Engineer: The target is putative cell wall binding repeat 2 from Asaccharospora irregularis, possibly a single domain: MTNAYFIGGQNAISDKVISDIDKITTEDVTKNRVAGKDRADTNAKVIARFYPDANLNSVLVAKSDVLVDALTAGPLASKLQSPVVLMGSNGLSQEQSASLSGKKSPKVYQIGGGINFKSVDKLVDTLK

The starting design is a 63-residue minibinder: DRTVIFIHFEDGKFYIKIYEEDENGNLIEKKKVSDKDASKLDPEILEAFLEMKKEYKKFLKNQ

Predicted structure:
């Protein structure tokens, strides 16, 4: 095992788990946690860390608390090499907007319903 | 010139809505396509739709 990244805070993935995995990786993974103050902030950090390119082919969006939509968006995002925006009930957070600012994408894939259309419209406007 | 592709599962069926930006930046629905007519989609969009269907079916089997 060469390297690993850990998505989520201490309650989801303890430092003990990271330390144990570091014992079997060839690279030092103790600094490879990506976590924010909440789920939206973590999502923003994932986007910033793994999708730094300003020119994207697509962006996916799914409602953060609808399990089937969020879980099925991941494999599609991997195939499309595109970030997933996890949309909360209040739309994009400032952190999510900042992670997407300055990026261009001709396509947005909305996976599932339950997302306020104004929030989708704002996401599209952010991708300029 | 953005395109929003809405992929949804409702009442046991998959469908797709395609929205495009108008000159004022408003998203306007251009198409609603059932699973039956999905082969008429742009190839890139069709591939995304088929992948999404595959992942939904996996999820439903594991419930």
């Amino acid at each position: 095992m060469t390297n690993a990244y850990f998505i989520g805070g201490q309650n989801a993935i303890s430092d003990k788990v990271i330390s144990d995995i570091d014992k079997i990786t060839t690279e030092d993974v103790t600094k490879n946690r990506v976590a924010g103050k909440d789920r939206a902030d973590t999502n923003a950090k994932v986007i910033a860390r793994f999708y730094p390119d300003a020119n994207l082919n697509s962006v996916l969006v799914a409602k953060s608390d609808v399990l089937v939509d969020a879980l099925t968006a991941g494999p599609l995002a991997s195939k499309l090499q595109s970030p997933v925006v996890l949309m909360g009930s209040n739309g994009l957070s400032q952190e999510q907007s900042a992670s997407l600012s300055g990026k261009k994408s001709p396509k947005v894939y909305q996976i599932g319903g339950g997302i306020n259309f104004k929030s989708v419209d704002k996401l599209v406007d952010t991708l300029k | 010139d953005r395109t929003v592709i809405f992929i949804h599962f409702e009442d046991g069926k998959f469908y797709i809505k395609i929205y495009e930006e108008d000159e004022n930046g408003n998203l306007i629905e251009k198409k609603k396509v059932s699973d039956k007519d999905a082969s008429k989609l742009d190839p890139e969009i069709l591939e995304a739709f088929l992948e999404m269907k595959k992942e939904y079916k996996k999820f439903l089997k594991n419930q």

Where do they meet?

Analyst: The binder's first strand pairs with the target backbone from Pro106 to Gly112. Its second helix lies against target residues from Leu67 to Lys79, while its second and third strands reach target Phe117. All structures and binding outcomes here are computed, not measured.

Engineer: What happens with leucine 27 to methionine plus glutamate 51 to proline?

Analyst: The predicted effect is strongly negative. Binder Leu27 rests on target Phe117, and binder Glu51 on target Leu76 and Lys79, but the variant cannot be placed reliably. Proline may disrupt the second helix, though this step does not separate the changes.

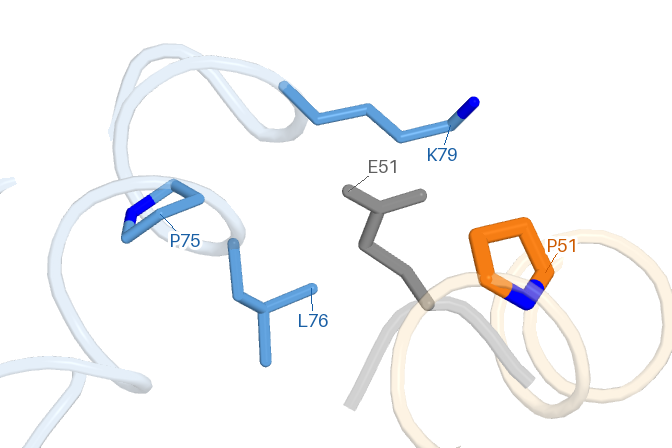
Glutamate 51 to proline, overlaid on the parent's pose, with the old side chain gray, the new orange, and target Pro75, Leu76 and Lys79 blue. Dashes in these pictures mark polar contacts in a single prediction; the discussion ignores those that don't recur across predictions.

Engineer: And glutamate 55 to aspartate with tyrosine 56 to phenylalanine, in that helix?

Analyst: That is a far poorer predicted binder, with no dependable placement. The first change shortens a side chain lying against target Thr72 and Pro75; the second removes the hydroxyl suited to hydrogen bonding with target Asp69. Either could matter.

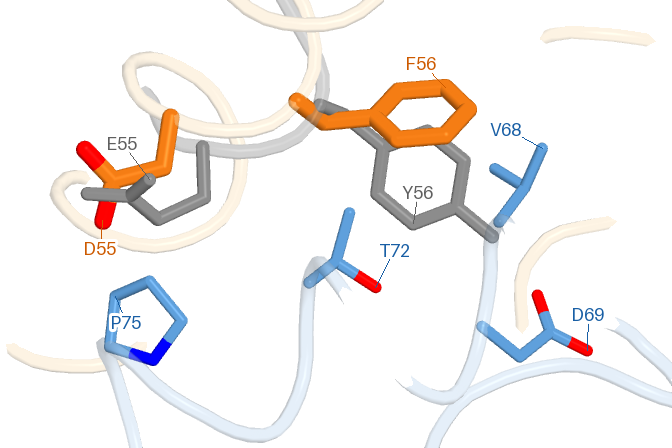
Glutamate 55 to aspartate and tyrosine 56 to phenylalanine, with target Val68, Asp69, Thr72 and Pro75.

Engineer: What about phenylalanine 6 to glutamate with glutamate 51 to aspartate?

Analyst: Together they are expected to reduce affinity greatly. Binder Phe6 lies against target Gln110, Gly112 and Gly113, whereas the variant's position is uncertain. Either the new charge on the strand or the shorter reach from the helix might be responsible.

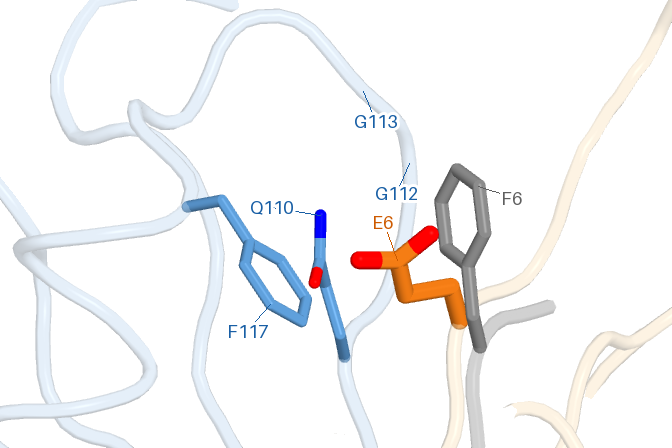
Phenylalanine 6 to glutamate, overlaid on the parent's pose, with target Gln110, Gly112, Gly113 and Phe117.

Engineer: And glutamate 51 to lysine alone?

Analyst: It is predicted to bind far more weakly, and no convincing complex emerges. The original glutamate sits against target Lys79, so reversing its charge plausibly creates repulsion.

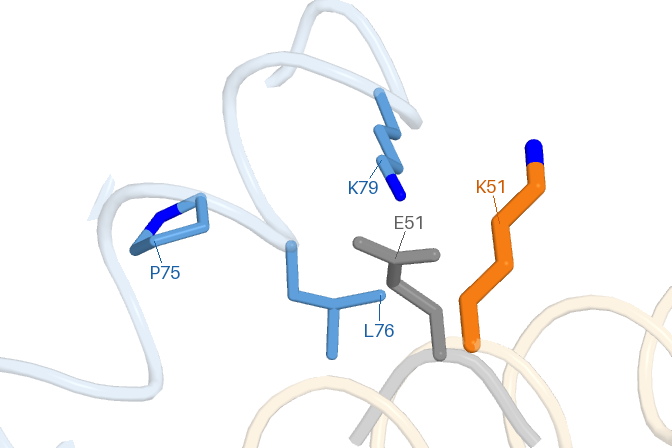
Glutamate 51 to lysine, with target Pro75, Leu76 and Lys79.

Engineer: How does threonine 3 to tyrosine fare, in the first strand?

Analyst: The predicted effect is negative. Backbone hydrogen bonds to target Pro106 and Val108 persist, and the ring adds contact with target Lys107, so the contacts do not explain the decline.

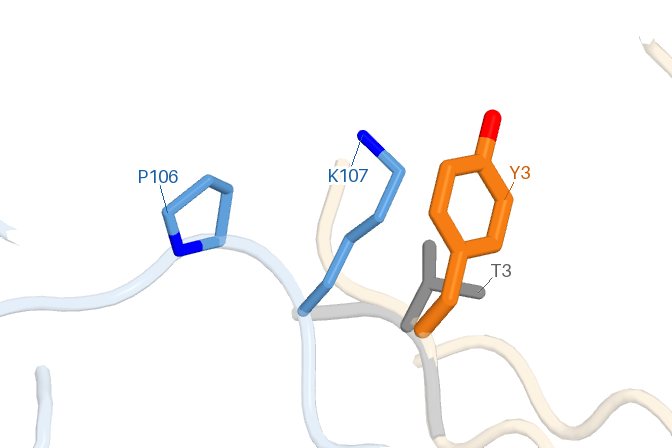
Threonine 3 to tyrosine, with target Pro106 and Lys107.

Engineer: What about leucine 27 to glutamine, in the third strand?

Analyst: It is a poorer predicted binder. Glutamine gives up target Phe117 and only grazes target Val124, while binder Tyr19 also loses that ring. A polar amide probably suits this hydrophobic patch less well.

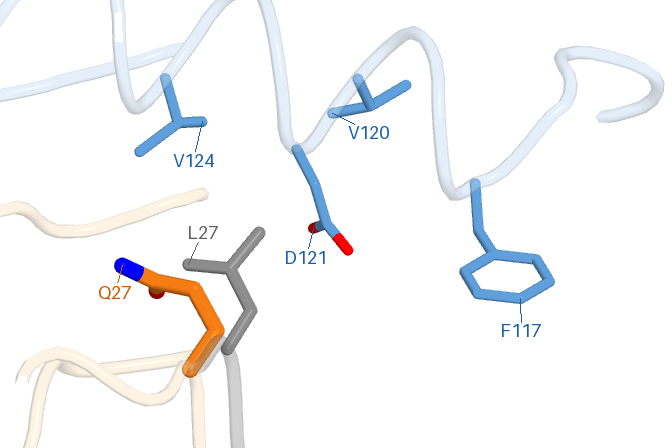
Leucine 27 to glutamine, with target Phe117, Val120, Asp121 and Val124.

Engineer: And phenylalanine 6 to lysine?

Analyst: This is predicted to bind more tightly and becomes the parent. Lysine keeps target Gln110 but leaves the two glycines, and binder Met52 gains target Ala73. The ring appears dispensable, though the reason for the gain is unclear.

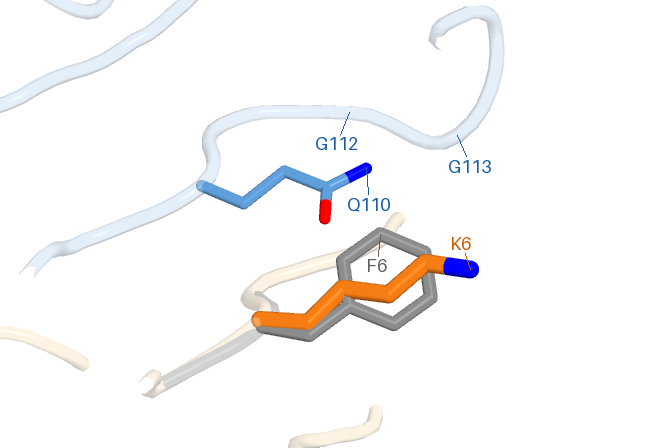
Phenylalanine 6 to lysine, with target Gln110, Gly112 and Gly113.

Engineer: What does tyrosine 19 to methionine do, in the second strand?

Analyst: It is expected to reduce affinity sharply. Tyrosine touches target Phe117, while methionine finds no lasting partner. Hydrogen bonds from binder Tyr56 to target Asp69 and from binder Arg2 to target Val124 also disappear, so the cost may be spread across the interface.

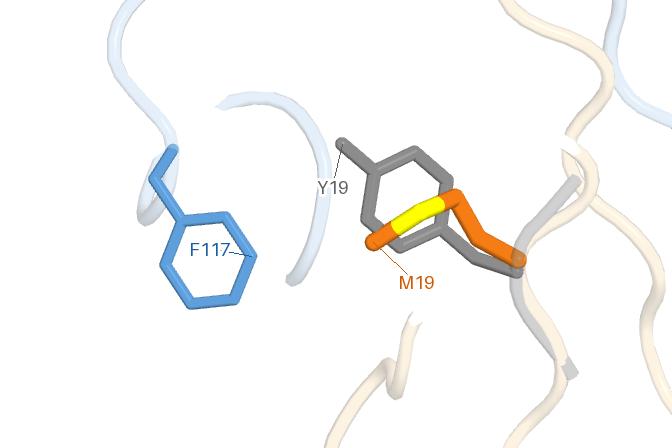
Tyrosine 19 to methionine, with target Phe117.

Engineer: How about threonine 3 to methionine with histidine 8 to asparagine?

Analyst: The result is a better predicted binder, and both changes carry forward. Binder Met3 preserves the backbone pairing. Binder His8 touches target Gly112 and Gly113; asparagine keeps the first contact and hydrogen bonds to the second glycine's backbone. That bond may help, but neither change is isolated.

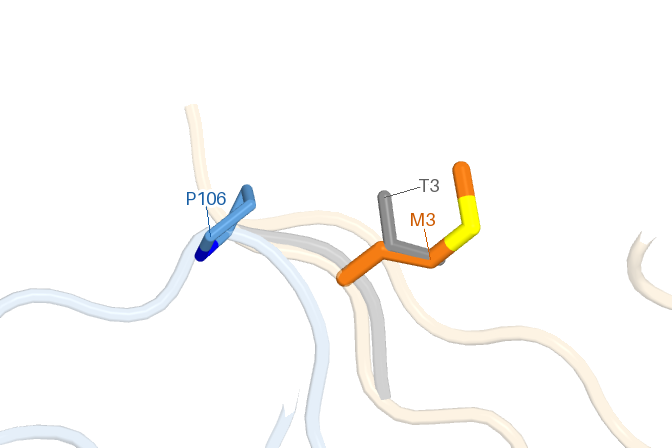
Threonine 3 to methionine, with target Pro106.

Engineer: And glutamate 55 to leucine?

Analyst: The predicted effect is strongly negative. Leucine still meets target Thr72 and Pro75, though binder Met52 loses target Ala73. The contacts hardly explain so large a drop; glutamate's charge or polarity may matter.

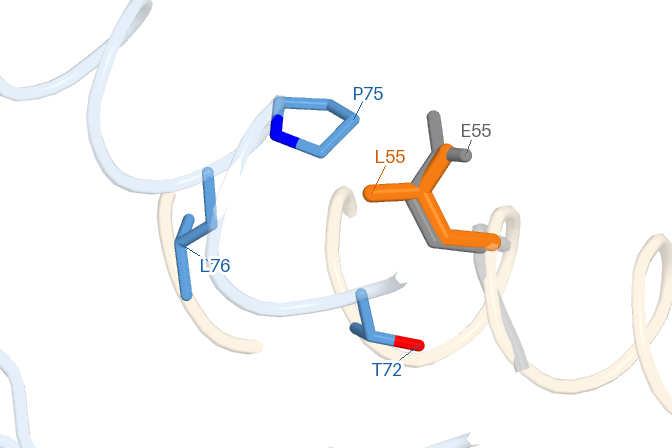
Glutamate 55 to leucine, with target Thr72, Pro75 and Leu76.

Engineer: What about isoleucine 5 to glycine with tyrosine 56 to leucine?

Analyst: That variant is predicted to bind much more weakly and has no reliable placement. In the parent, Ile5 lies against target Lys107 and Tyr109, while Tyr56 meets target Val68, Ile111 and Asp69. Glycine may loosen the paired strand, and leucine lacks tyrosine's hydrogen-bonding hydroxyl; their shares are unknown.

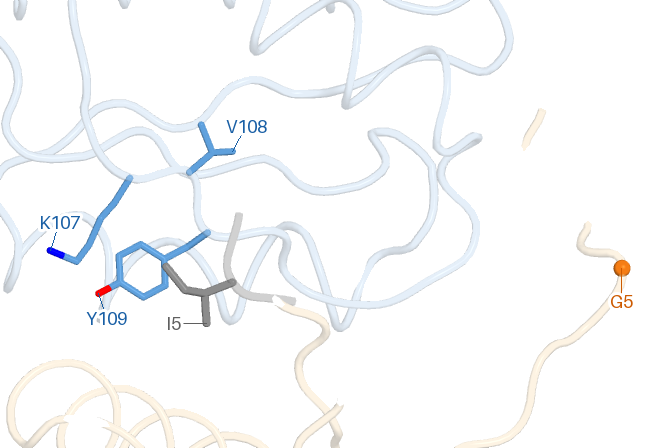
Isoleucine 5 to glycine, overlaid on the parent's pose, with target Lys107, Val108 and Tyr109.

Engineer: And isoleucine 7 to threonine with isoleucine 45 to methionine?

Analyst: This step gives a far poorer predicted binder, in a shifted position. Binder residue 7 trades backbone bonds with target Gln110 and Gly112, and contact with Ile111, for target Thr72. Residue 45, in the binder's second helix, brushes target Leu76 instead of Tyr109. Binder Asp1 now pairs with target Pro106 and Val108, suggesting that the strand slips out of register.

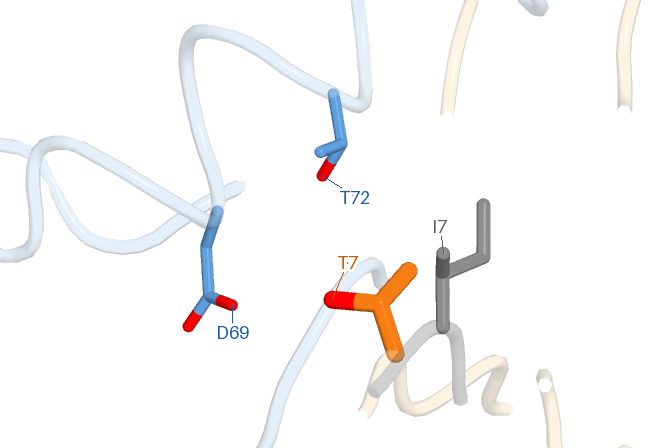
Isoleucine 7 to threonine, with the parent overlaid on the new pose beside target Asp69 and Thr72.

Engineer: How does methionine 52 to tyrosine fare, in the second helix?

Analyst: It is expected to enhance affinity and joins the parent. Tyrosine retains target Thr72, Leu76 and Ile111, though not Ala73. Binder Ile7 and Glu44 gain contacts with target Tyr109, the latter a hydrogen bond. The ring may better fill the space between the target's helix and strand.

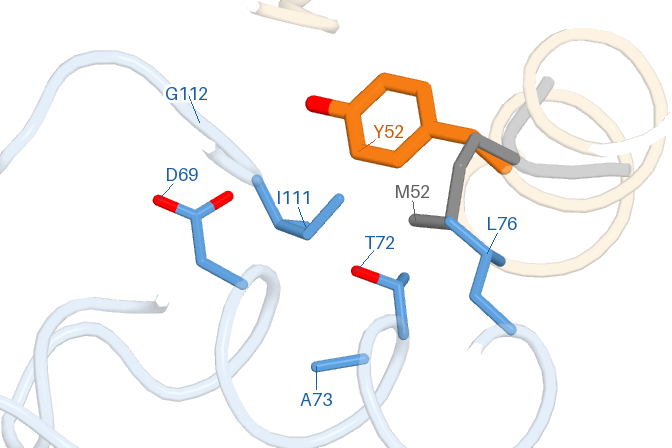
Methionine 52 to tyrosine, with target Thr72, Ala73, Leu76 and Ile111.

Engineer: What about aspartate 1 to glycine?

Analyst: Predicted binding is essentially unchanged, so the parent stays. Aspartate only skims target Pro106 and glycine makes no stable contact, consistent with a terminus that contributes little.

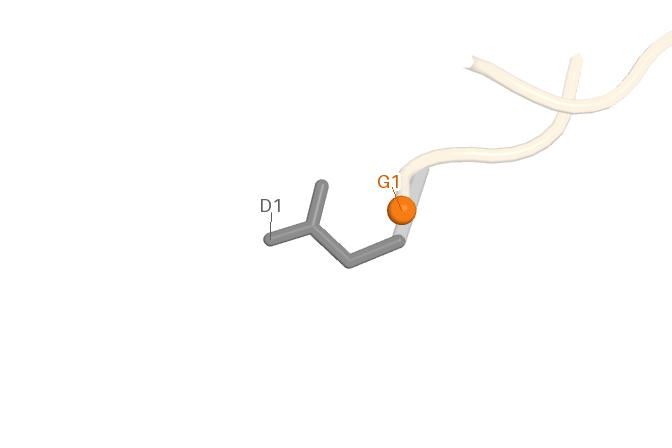
Aspartate 1 to glycine, with no target residue near enough to draw.

Engineer: And leucine 27 to glutamate?

Analyst: It is expected to reduce affinity greatly. Leucine now touches target Phe117 and Asp121; glutamate loses that packing and puts a negative charge near the aspartate. Binder Tyr19 again loses the target ring. Repulsion probably adds to the cost of polarity seen with glutamine.

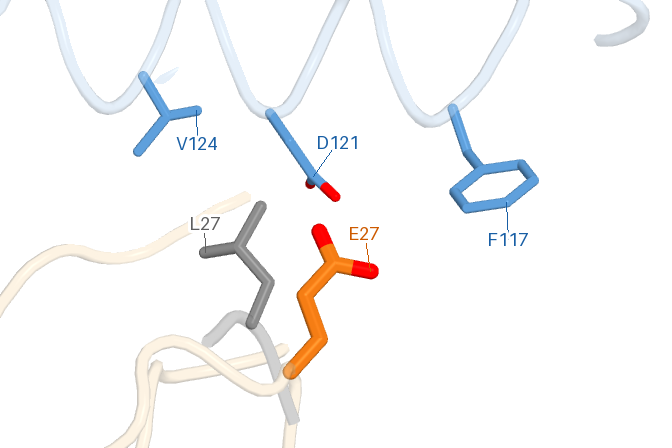
Leucine 27 to glutamate, with target Phe117, Asp121 and Val124.

Engineer: What does tyrosine 19 to arginine do?

Analyst: The predicted effect is about neutral, and the parent stays. Arginine loses target Phe117 just as methionine does in an earlier parent, so that loss alone cannot explain methionine's penalty.

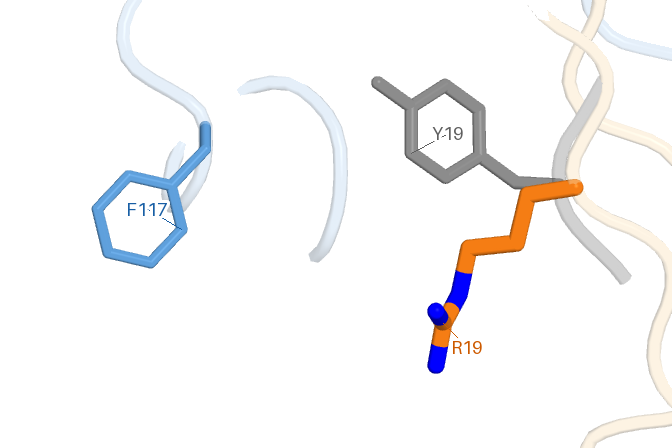
Tyrosine 19 to arginine, with target Phe117.

Engineer: Which design comes out best overall?

Analyst: The one carrying Met3, Lys6, Asn8 and Tyr52, a far better predicted binder than the start, with a confidently modelled interface: DRMVIKINFEDGKFYIKIYEEDENGNLIEKKKVSDKDASKLDPEILEAFLEYKKEYKKFLKNQ

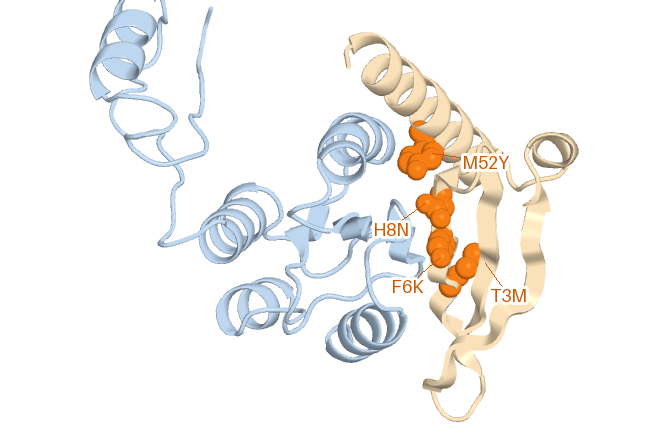
The final complex, with the target pale blue, the binder pale orange and side chains that differ from the start as orange spheres.

Engineer: So what does this target want?

Analyst: The predictions favor a binder strand paired in register with target Pro106 through Gly112, keeping branched, hydrophobic Ile5 and Ile7, with Lys6 and the combination of Met3 and Asn8. On the binder helix, they favor aromatic Tyr52 against target Leu76 and Ile111, acidic Glu51 beside target Lys79, and Glu55 over target Thr72 and Pro75, with Tyr56 retained. Support for positions 5, 7 and 56 comes only from paired changes. Binder position 27 does best with hydrophobic leucine against target Phe117.

In the binder, the predictions argue against lysine at 51, leucine at 55, polar or acidic residues at 27, tyrosine at 3 and methionine at 19, and more tentatively against proline in the helix or glycine in the middle of the pairing strand.